The problem at this site is one of mixed chemistry: isoleucines and aromatic rings lie among glutamates, an arginine and a lysine, so a binder has to cover greasy surface without stranding the charges beside it. The target is a two-component system response regulator from Termititenax, possibly just one domain of it, and the binder is a nanobody. Every structure and every effect on binding described here comes from a computed model, and none is measured.

The target sequence is MAHKIFIIDDEKSILFLSKAILVTAGYSVSTESDSTRAYQAVLNAKPDLILMDIAMPEVNGIELARNIRANPTLKDTHIFALTGMPELINEHNRIYFEKIIIKPFHMDSLLAELKNFFAGQIVAAYAEKK

The starting nanobody is QVKLQESGGGLVQPGESLTLSCAVSVRYFTISDWGWYRQAPGKQREMVASIYSRGITHYLDSVKGRFTVSRDNTKNTVKLQMNSLKPEDTAIYYCNAALQPEVIITFYWGQGTQVTVSS

This is the structural model for those sequences.
Amino acid sequence: MAHKIFIIDDEKSILFLSKAILVTAGYSVSTESDSTRAYQAVLNAKPDLILMDIAMPEVNGIELARNIRANPTLKDTHIFALTGMPELINEHNRIYFEKIIIKPFHMDSLLAELKNFFAGQIVAAYAEKK
Amino acid sequence: QVKLQESGGGLVQPGESLTLSCAVSVRYFTISDWGWYRQAPGKQREMVASIYSRGITHYLDSVKGRFTVSRDNTKNTVKLQMNSLKPEDTAIYYCNAALQPEVIITFYWGQGTQVTVSS
Repeated sequence: MAHKIFIIDDEKSILFLSKAILVTAGYSVSTESDSTRAYQAVLNAKPDLILMDIAMPEVNGIELARNIRANPTLKDTHIFALTGMPELINEHNRIYFEKIIIKPFHMDSLLAELKNFFAGQIVAAYAEKK
Repeated sequence: QVKLQESGGGLVQPGESLTLSCAVSVRYFTISDWGWYRQAPGKQREMVASIYSRGITHYLDSVKGRFTVSRDNTKNTVKLQMNSLKPEDTAIYYCNAALQPEVIITFYWGQGTQVTVSS
């Protein structure tokens, strides 16, 4: 099964490009450009990983991440912040995120990080089996 | 691979002290900040103390004056001195490190160490 990635960003051109590249790399990708719909869309999709823009209009990515973390049906969903304002993630709210990827970034760097991340998840799952 | 290991937890009486330590297995990465977090049963994990590379510290209000965080950049370690412990300090304490090799900041967590203050 392909890993499921959900991309939340209000910039539709970023969503189009990122989706195309990640799908070509073998991921199953869903996107949402409307921050007010993002929580329900994530709940319906139950992705493995969310790539989440933080500085979005209407619904802030920190608040969205908090709501996702509060829902036990999404406890296995991982969240990477994708942001040009990494300072918005501080010592109090970093608990919601695995990583911060600072914009601008090269897609090759994102692809390498995703490959390493999911390779680590496979190793951890194998070790936990018994 | 990055591993964080806490040590120094245990069972103590009210008013006693403990020192928690945490070390990271990597030598060649920059650690931008360390944090100590705690989680009591049924509660969310909360920040207890943090310390940045320039020595700036932050504390949870309820531990200010009792807890002191310090770091040793040469050994890549962080310590939490916990004085005047109270039953409400009972929790699993987690070490956290933020590694920033380039444009990606990764948060690493330890396995946790139990601190129990008898009532």

Numbering runs sequentially along each chain, without an antibody scheme. At the outset, the binder's CDR3 pairs with the target's strand from Lys99 to Ile102, while its other loops and framework face the target's Glu91, Arg94 and Ile95. Each step is made on the incumbent, the best design so far, and judged against it.

Changing Tyr52 to Phe in CDR2, together with Leu99 to Val in CDR3, strengthens predicted binding. Tyr52 hydrogen-bonds to the target's Glu91, whereas Phe52, lacking the hydroxyl, only grazes it. Binder position 99 has no persistent contact with either side chain. The hydrogen bond appears dispensable, but the contacts do not explain the gain or say which substitution supplies it. Both go into the incumbent.

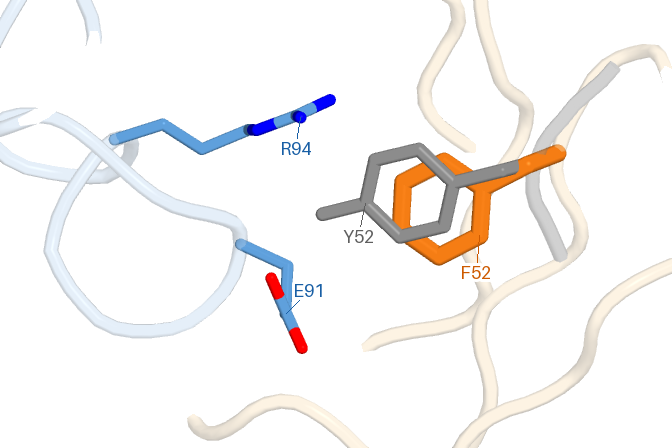
Tyr52 to Phe near the target's Glu91 and Arg94, with the old side chain in gray, the new one in orange and target residues in blue. In every panel, a dashed line is a polar contact in that particular model; the text goes by what most predictions agree on, which may be fewer bonds.

Introduce Asn96 to Arg and Phe107 to Ile, both in CDR3, and you get a steep decline in predicted binding. In the incumbent, Asn96 hydrogen-bonds to the target's Arg94, and Phe107 nestles against the target's Ile89, Arg94, Phe97 and Ile100. The variant cannot be placed with confidence, so its contacts are unknown. Setting one arginine against another could be costly, as could removing the ring. Neither substitution is kept.

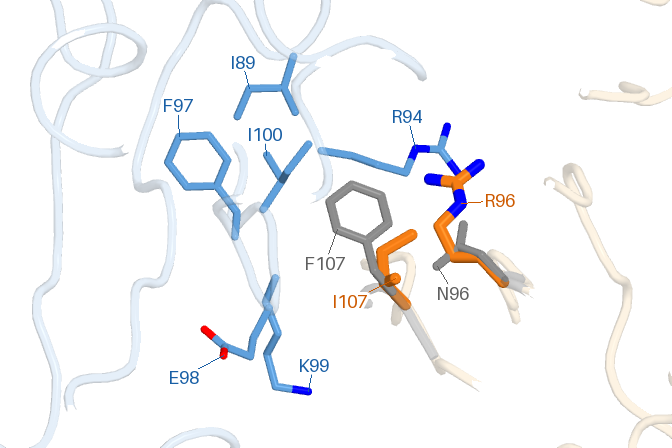
Asn96 to Arg and Phe107 to Ile, laid onto the earlier design's pose, with the target's Ile89, Arg94, Phe97 and Ile100.

For the variant with Val103 to Met and Thr106 to Ile in CDR3, the modelled interface binds worse. Met103 retains the backbone hydrogen bond to the target's Ile102 and adds packing there, and the binder's Ser50 picks up the target's Glu91. Ile106 still leans on the target's Lys99 but has no hydroxyl to hydrogen-bond with it. That loss may outweigh the added packing, though the pairing leaves this open. The incumbent stands.

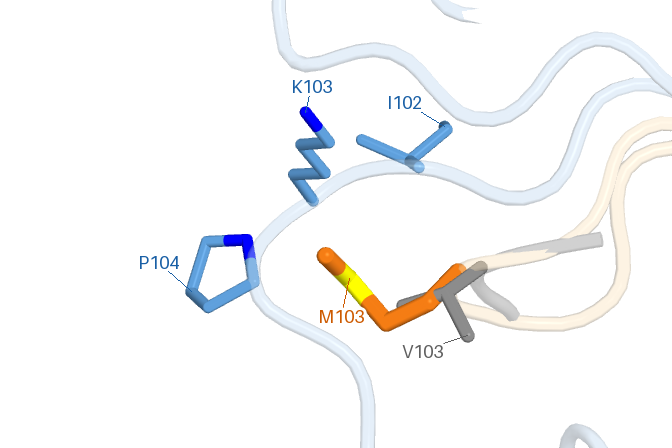
Val103 to Met beside the target's Ile102, Lys103 and Pro104.

With Pro101 to Asp in place in CDR3, predicted binding rises sharply, and this becomes the incumbent. Neither side chain makes lasting contact with the target. The one addition, binder Ser50 against target Glu91, also appears in the previous variant, so it is a poor explanation. Releasing proline's backbone constraint might help the loop settle, or the new charge might matter, but the contacts cannot tell us.

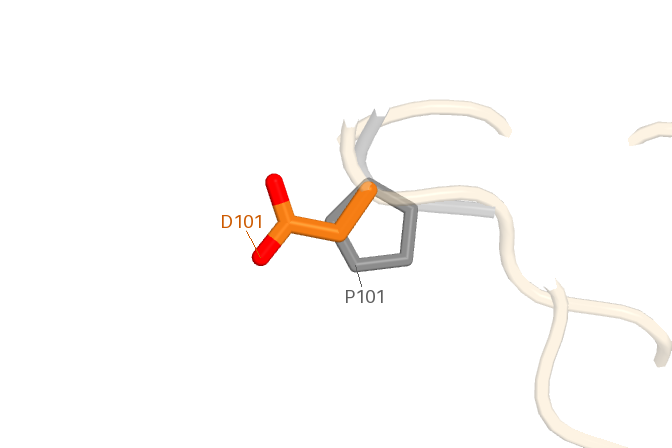
Pro101 to Asp, with no target residue close enough to be drawn.

Against the target, the form carrying Ala98 to Tyr and Thr106 to Ser in CDR3 is predicted to perform far worse than the incumbent. Ala98 only brushes the target's Arg94, while Tyr98 packs against it. Ser106 keeps the hydrogen bond to the target's Lys99 but, without threonine's methyl, loses the packing. The large ring may crowd the interface, or threonine may be needed for both its jobs. The pair is dropped.

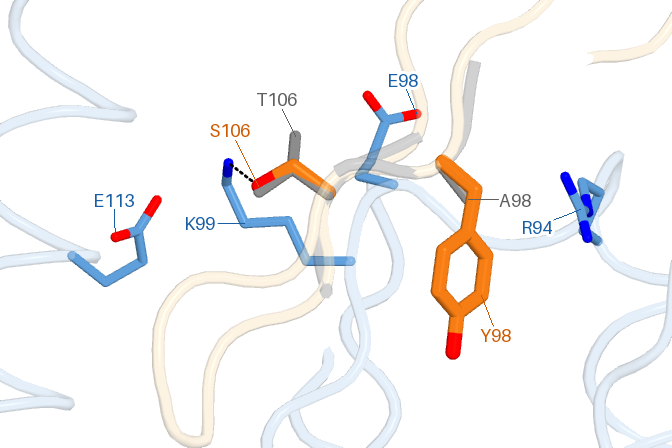
Ala98 to Tyr and Thr106 to Ser, with the target's Arg94, Glu98, Lys99 and Glu113.

Think of Ile105 to Val plus Phe107 to Gln, in CDR3, as a major downgrade to predicted binding. Val105 keeps its backbone bond and packing with the target's Ile100 but no longer reaches Ile102. Gln107 hydrogen-bonds to the target's Arg94 and the backbone of Phe97, yet gives up the ring's packing on Ile89, Phe97 and Ile100. Both substitutions remove hydrophobic contact, and I infer that the new polar bonds cannot repay it. Neither survives.

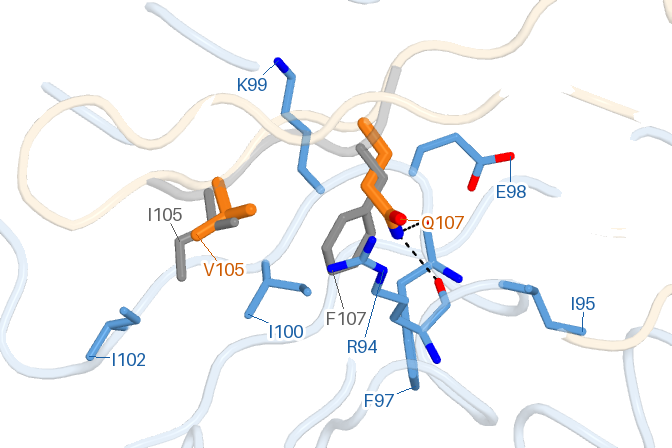
Ile105 to Val and Phe107 to Gln, with the target's Arg94, Phe97, Ile100 and Ile102.

Changing Gln100 to Tyr and Ile104 to His in CDR3 greatly weakens predicted binding. The binder's residue 100 trades a glancing contact with the target's Ile102 for one with Arg94. His104 keeps isoleucine's packing on the target's Glu113, adds a hydrogen bond to it and reaches the target's Ile101. Elsewhere, however, binder Asp33 loses its salt bridge to target Arg94, binder Ile105 leaves target Ile102, and binder Ser50 leaves target Glu91. A local gain seems to be bought with wider disruption, and the incumbent stays.

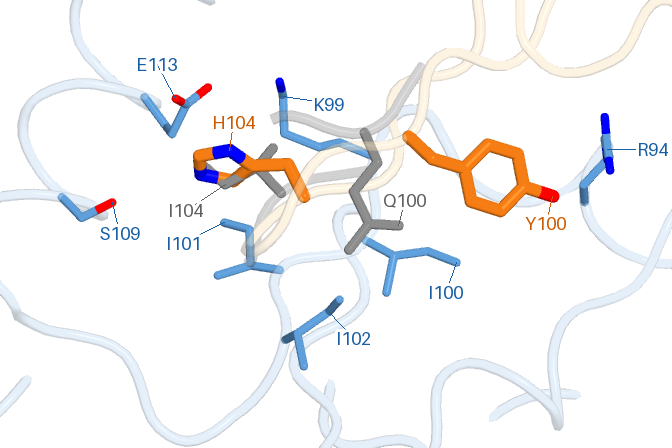
Gln100 to Tyr and Ile104 to His, with the target's Arg94, Ile101, Ile102 and Glu113.

Introduce Phe52 to Val in CDR2 and Ile104 to Leu in CDR3, and the model gives a decline in binding. Leu104 packs on the target's Lys99 as well as Glu113. Val52 loses the ring's light touch on the target's Glu91, and the binder's Ser50 and His58 lose their packing and hydrogen bond there, respectively. The ring may help organize this side of CDR2, though the leucine could also be responsible. Both are discarded.

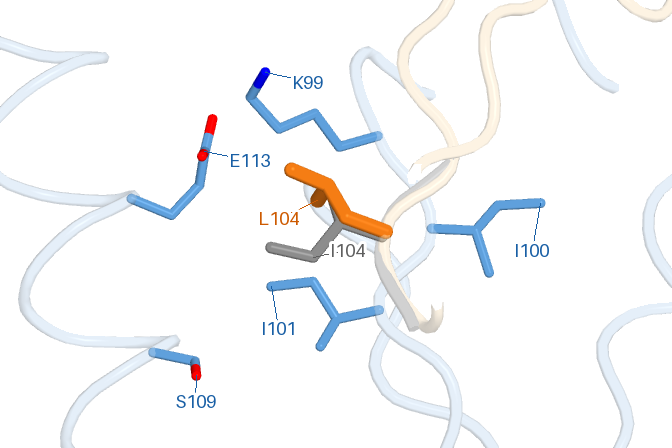
Ile104 to Leu, with the target's Lys99, Ile101 and Glu113.

For the Ser53 to Arg variant in CDR2, the predicted interface binds much as before. Neither side chain engages the target steadily, so the added bulk and charge presumably sit in solvent. The incumbent keeps its serine.

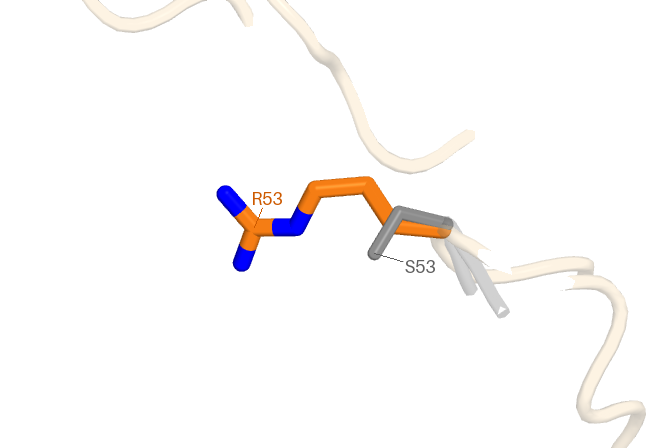
Ser53 to Arg, with no target residue near enough to show.

With Phe29 to Leu in CDR1 and Thr57 to Ile in CDR2, computed binding rises, and the pair joins the incumbent. Neither position holds a contact with the target before or after. An indirect effect on loop shape is conceivable, but the contacts offer no explanation, and the two substitutions cannot be separated.

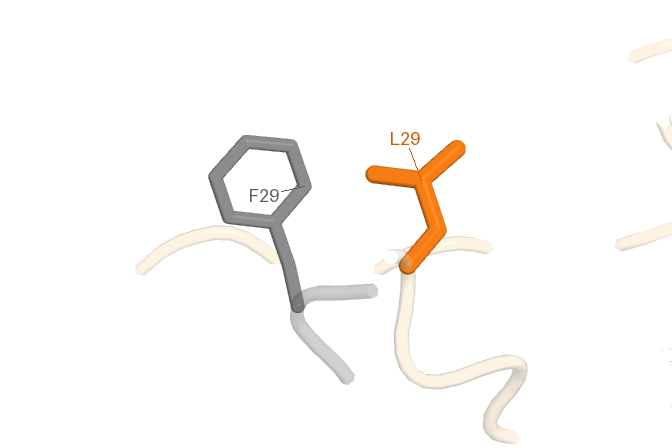
Phe29 to Leu, with the old binder laid onto the new pose and no target residue close enough to be drawn.

Against the target, the Ile105 to Pro form is predicted to perform far worse than the incumbent and is set aside. This CDR3 isoleucine pairs through its backbone with the target's Ile100 and packs on both Ile100 and Ile102; with proline, no reliable pose emerges. Proline has no amide hydrogen to donate and fits poorly within a strand, so it probably disrupts the pairing as well as the packing.

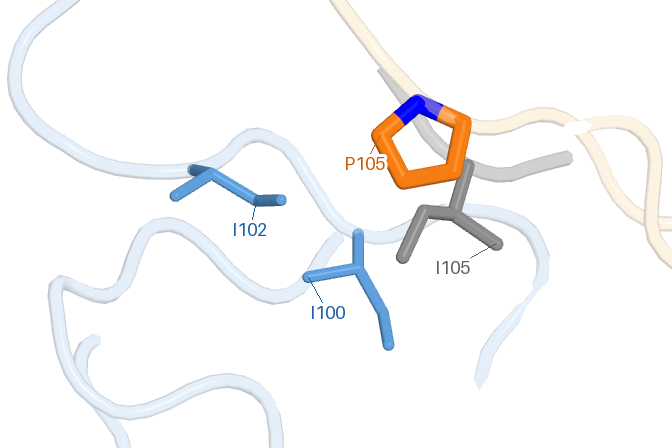
Ile105 to Pro, laid onto the earlier design's pose, with the target's Ile100 and Ile102.

Think of Phe52 to Met in CDR2 with Asn96 to Ser in CDR3 as a downgrade to modelled binding. Locally little changes: Met52 still skims the target's Glu91, and Ser96 still hydrogen-bonds to its Arg94. But the binder's Asp33 loses its salt bridge to that arginine, the binder's Tyr37 switches from packing on it to hydrogen bonding, and binder Gln44 comes off target Ile95. Asparagine may hold the arginine in a better position than serine does, although the methionine is not ruled out. The incumbent remains.

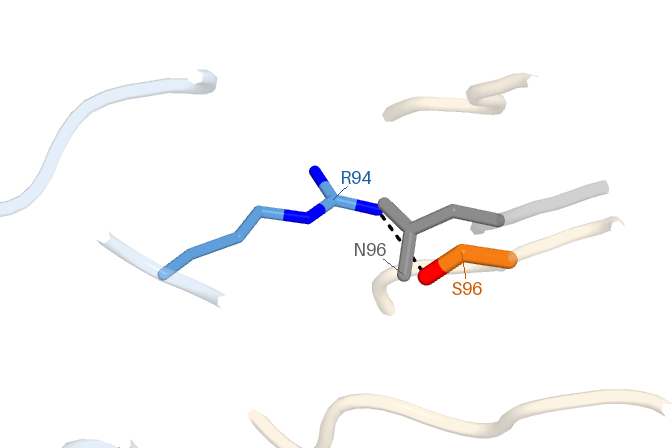
Asn96 to Ser beside the target's Arg94.

Changing Asp33 to Glu in CDR1 and Gln100 to Ile in CDR3 severely weakens predicted binding. Glu33 preserves the salt bridge to the target's Arg94, but the longer side chain brings its charge close to the target's Glu91. The binder's new Ile100 loses glutamine's faint contact with the target's Ile102. Repulsion between the carboxylates is a plausible cause, though it is not isolated here. Neither change is retained.

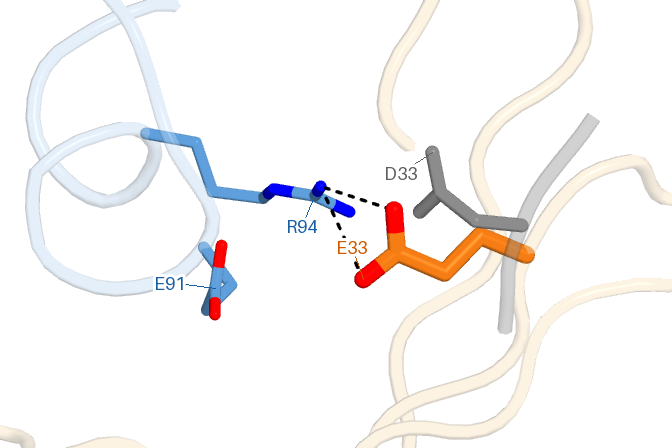
Asp33 to Glu, with the target's Glu91 and Arg94.

Introduce Asp33 to Trp alone and you get a decline in predicted binding, so aspartate stays. The indole packs on the target's Arg94, and the binder's Tyr37 gains a hydrogen bond to it, but the salt bridge is gone. This arginine appears to be better served by an opposite charge than by an aromatic face at this position.

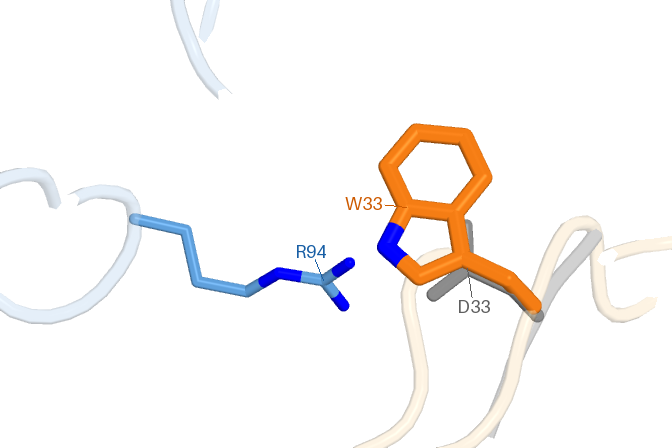
Asp33 to Trp beside the target's Arg94.

For the Ile105 to Trp variant, the modelled interface binds far worse, and the substitution is rejected. Trp105 keeps the backbone bond and packing with the target's Ile100 but misses Ile102. Binder Ile104 gains contact with target Ile101, while binder Phe107 loses target Ile89. Since the smaller valine also misses Ile102, shape seems to matter here more than hydrophobic bulk.

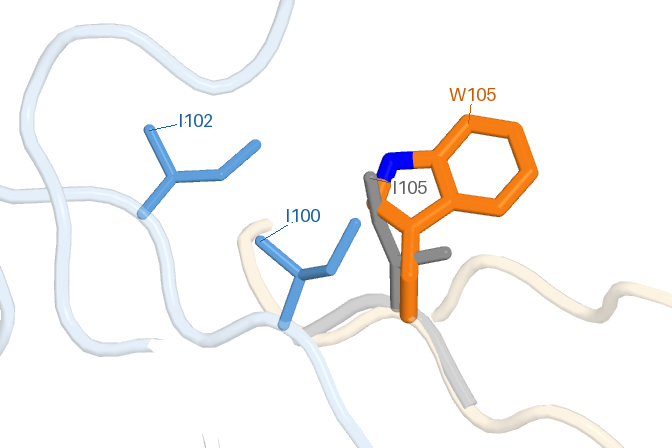
Ile105 to Trp, with the target's Ile100 and Ile102.

The best design overall carries Phe29 to Leu, Tyr52 to Phe, Thr57 to Ile, Leu99 to Val and Pro101 to Asp. It is predicted to bind far better than the start, with a confidently modelled interface.

Its sequence is QVKLQESGGGLVQPGESLTLSCAVSVRYLTISDWGWYRQAPGKQREMVASIFSRGIIHYLDSVKGRFTVSRDNTKNTVKLQMNSLKPEDTAIYYCNAAVQDEVIITFYWGQGTQVTVSS

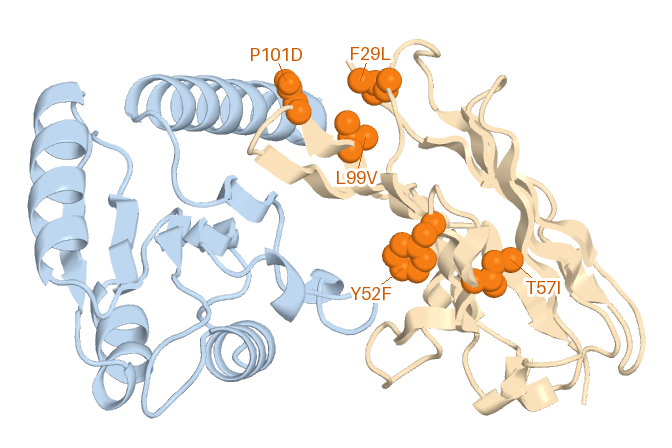
The whole final complex, with the target in pale blue, the binder in pale orange and side chains that differ from the start as orange spheres.

For this target, the predictions favor a CDR3 that pairs as a strand, with the backbones of binder residues 103, 105 and 107 bonded to the target's Ile102, Ile100 and Glu98. Isoleucine at binder position 105 spans the two target isoleucines, so avoid proline or tryptophan there. Phenylalanine at binder 107 covers the target's Ile89, Phe97 and Ile100, and threonine at binder 106 offers the target's Lys99 both a hydroxyl and packing, though these two preferences rest on paired substitutions.

The target's Arg94 is best met by a short acid at binder 33, supported by Asn96, with like charges probably best kept away from both that arginine and the target's Glu91. The binder's His58 hydrogen-bonds to that glutamate, while its framework residues Tyr37, Gln44, Met47 and Trp109 cover the target's patch from Glu91 to Tyr96. Extra contacts alone are no guide to better predicted binding. The favored changes leave these anchors in place and fall at positions that touch the target lightly or not at all in the final model, most clearly aspartate in place of proline at binder 101.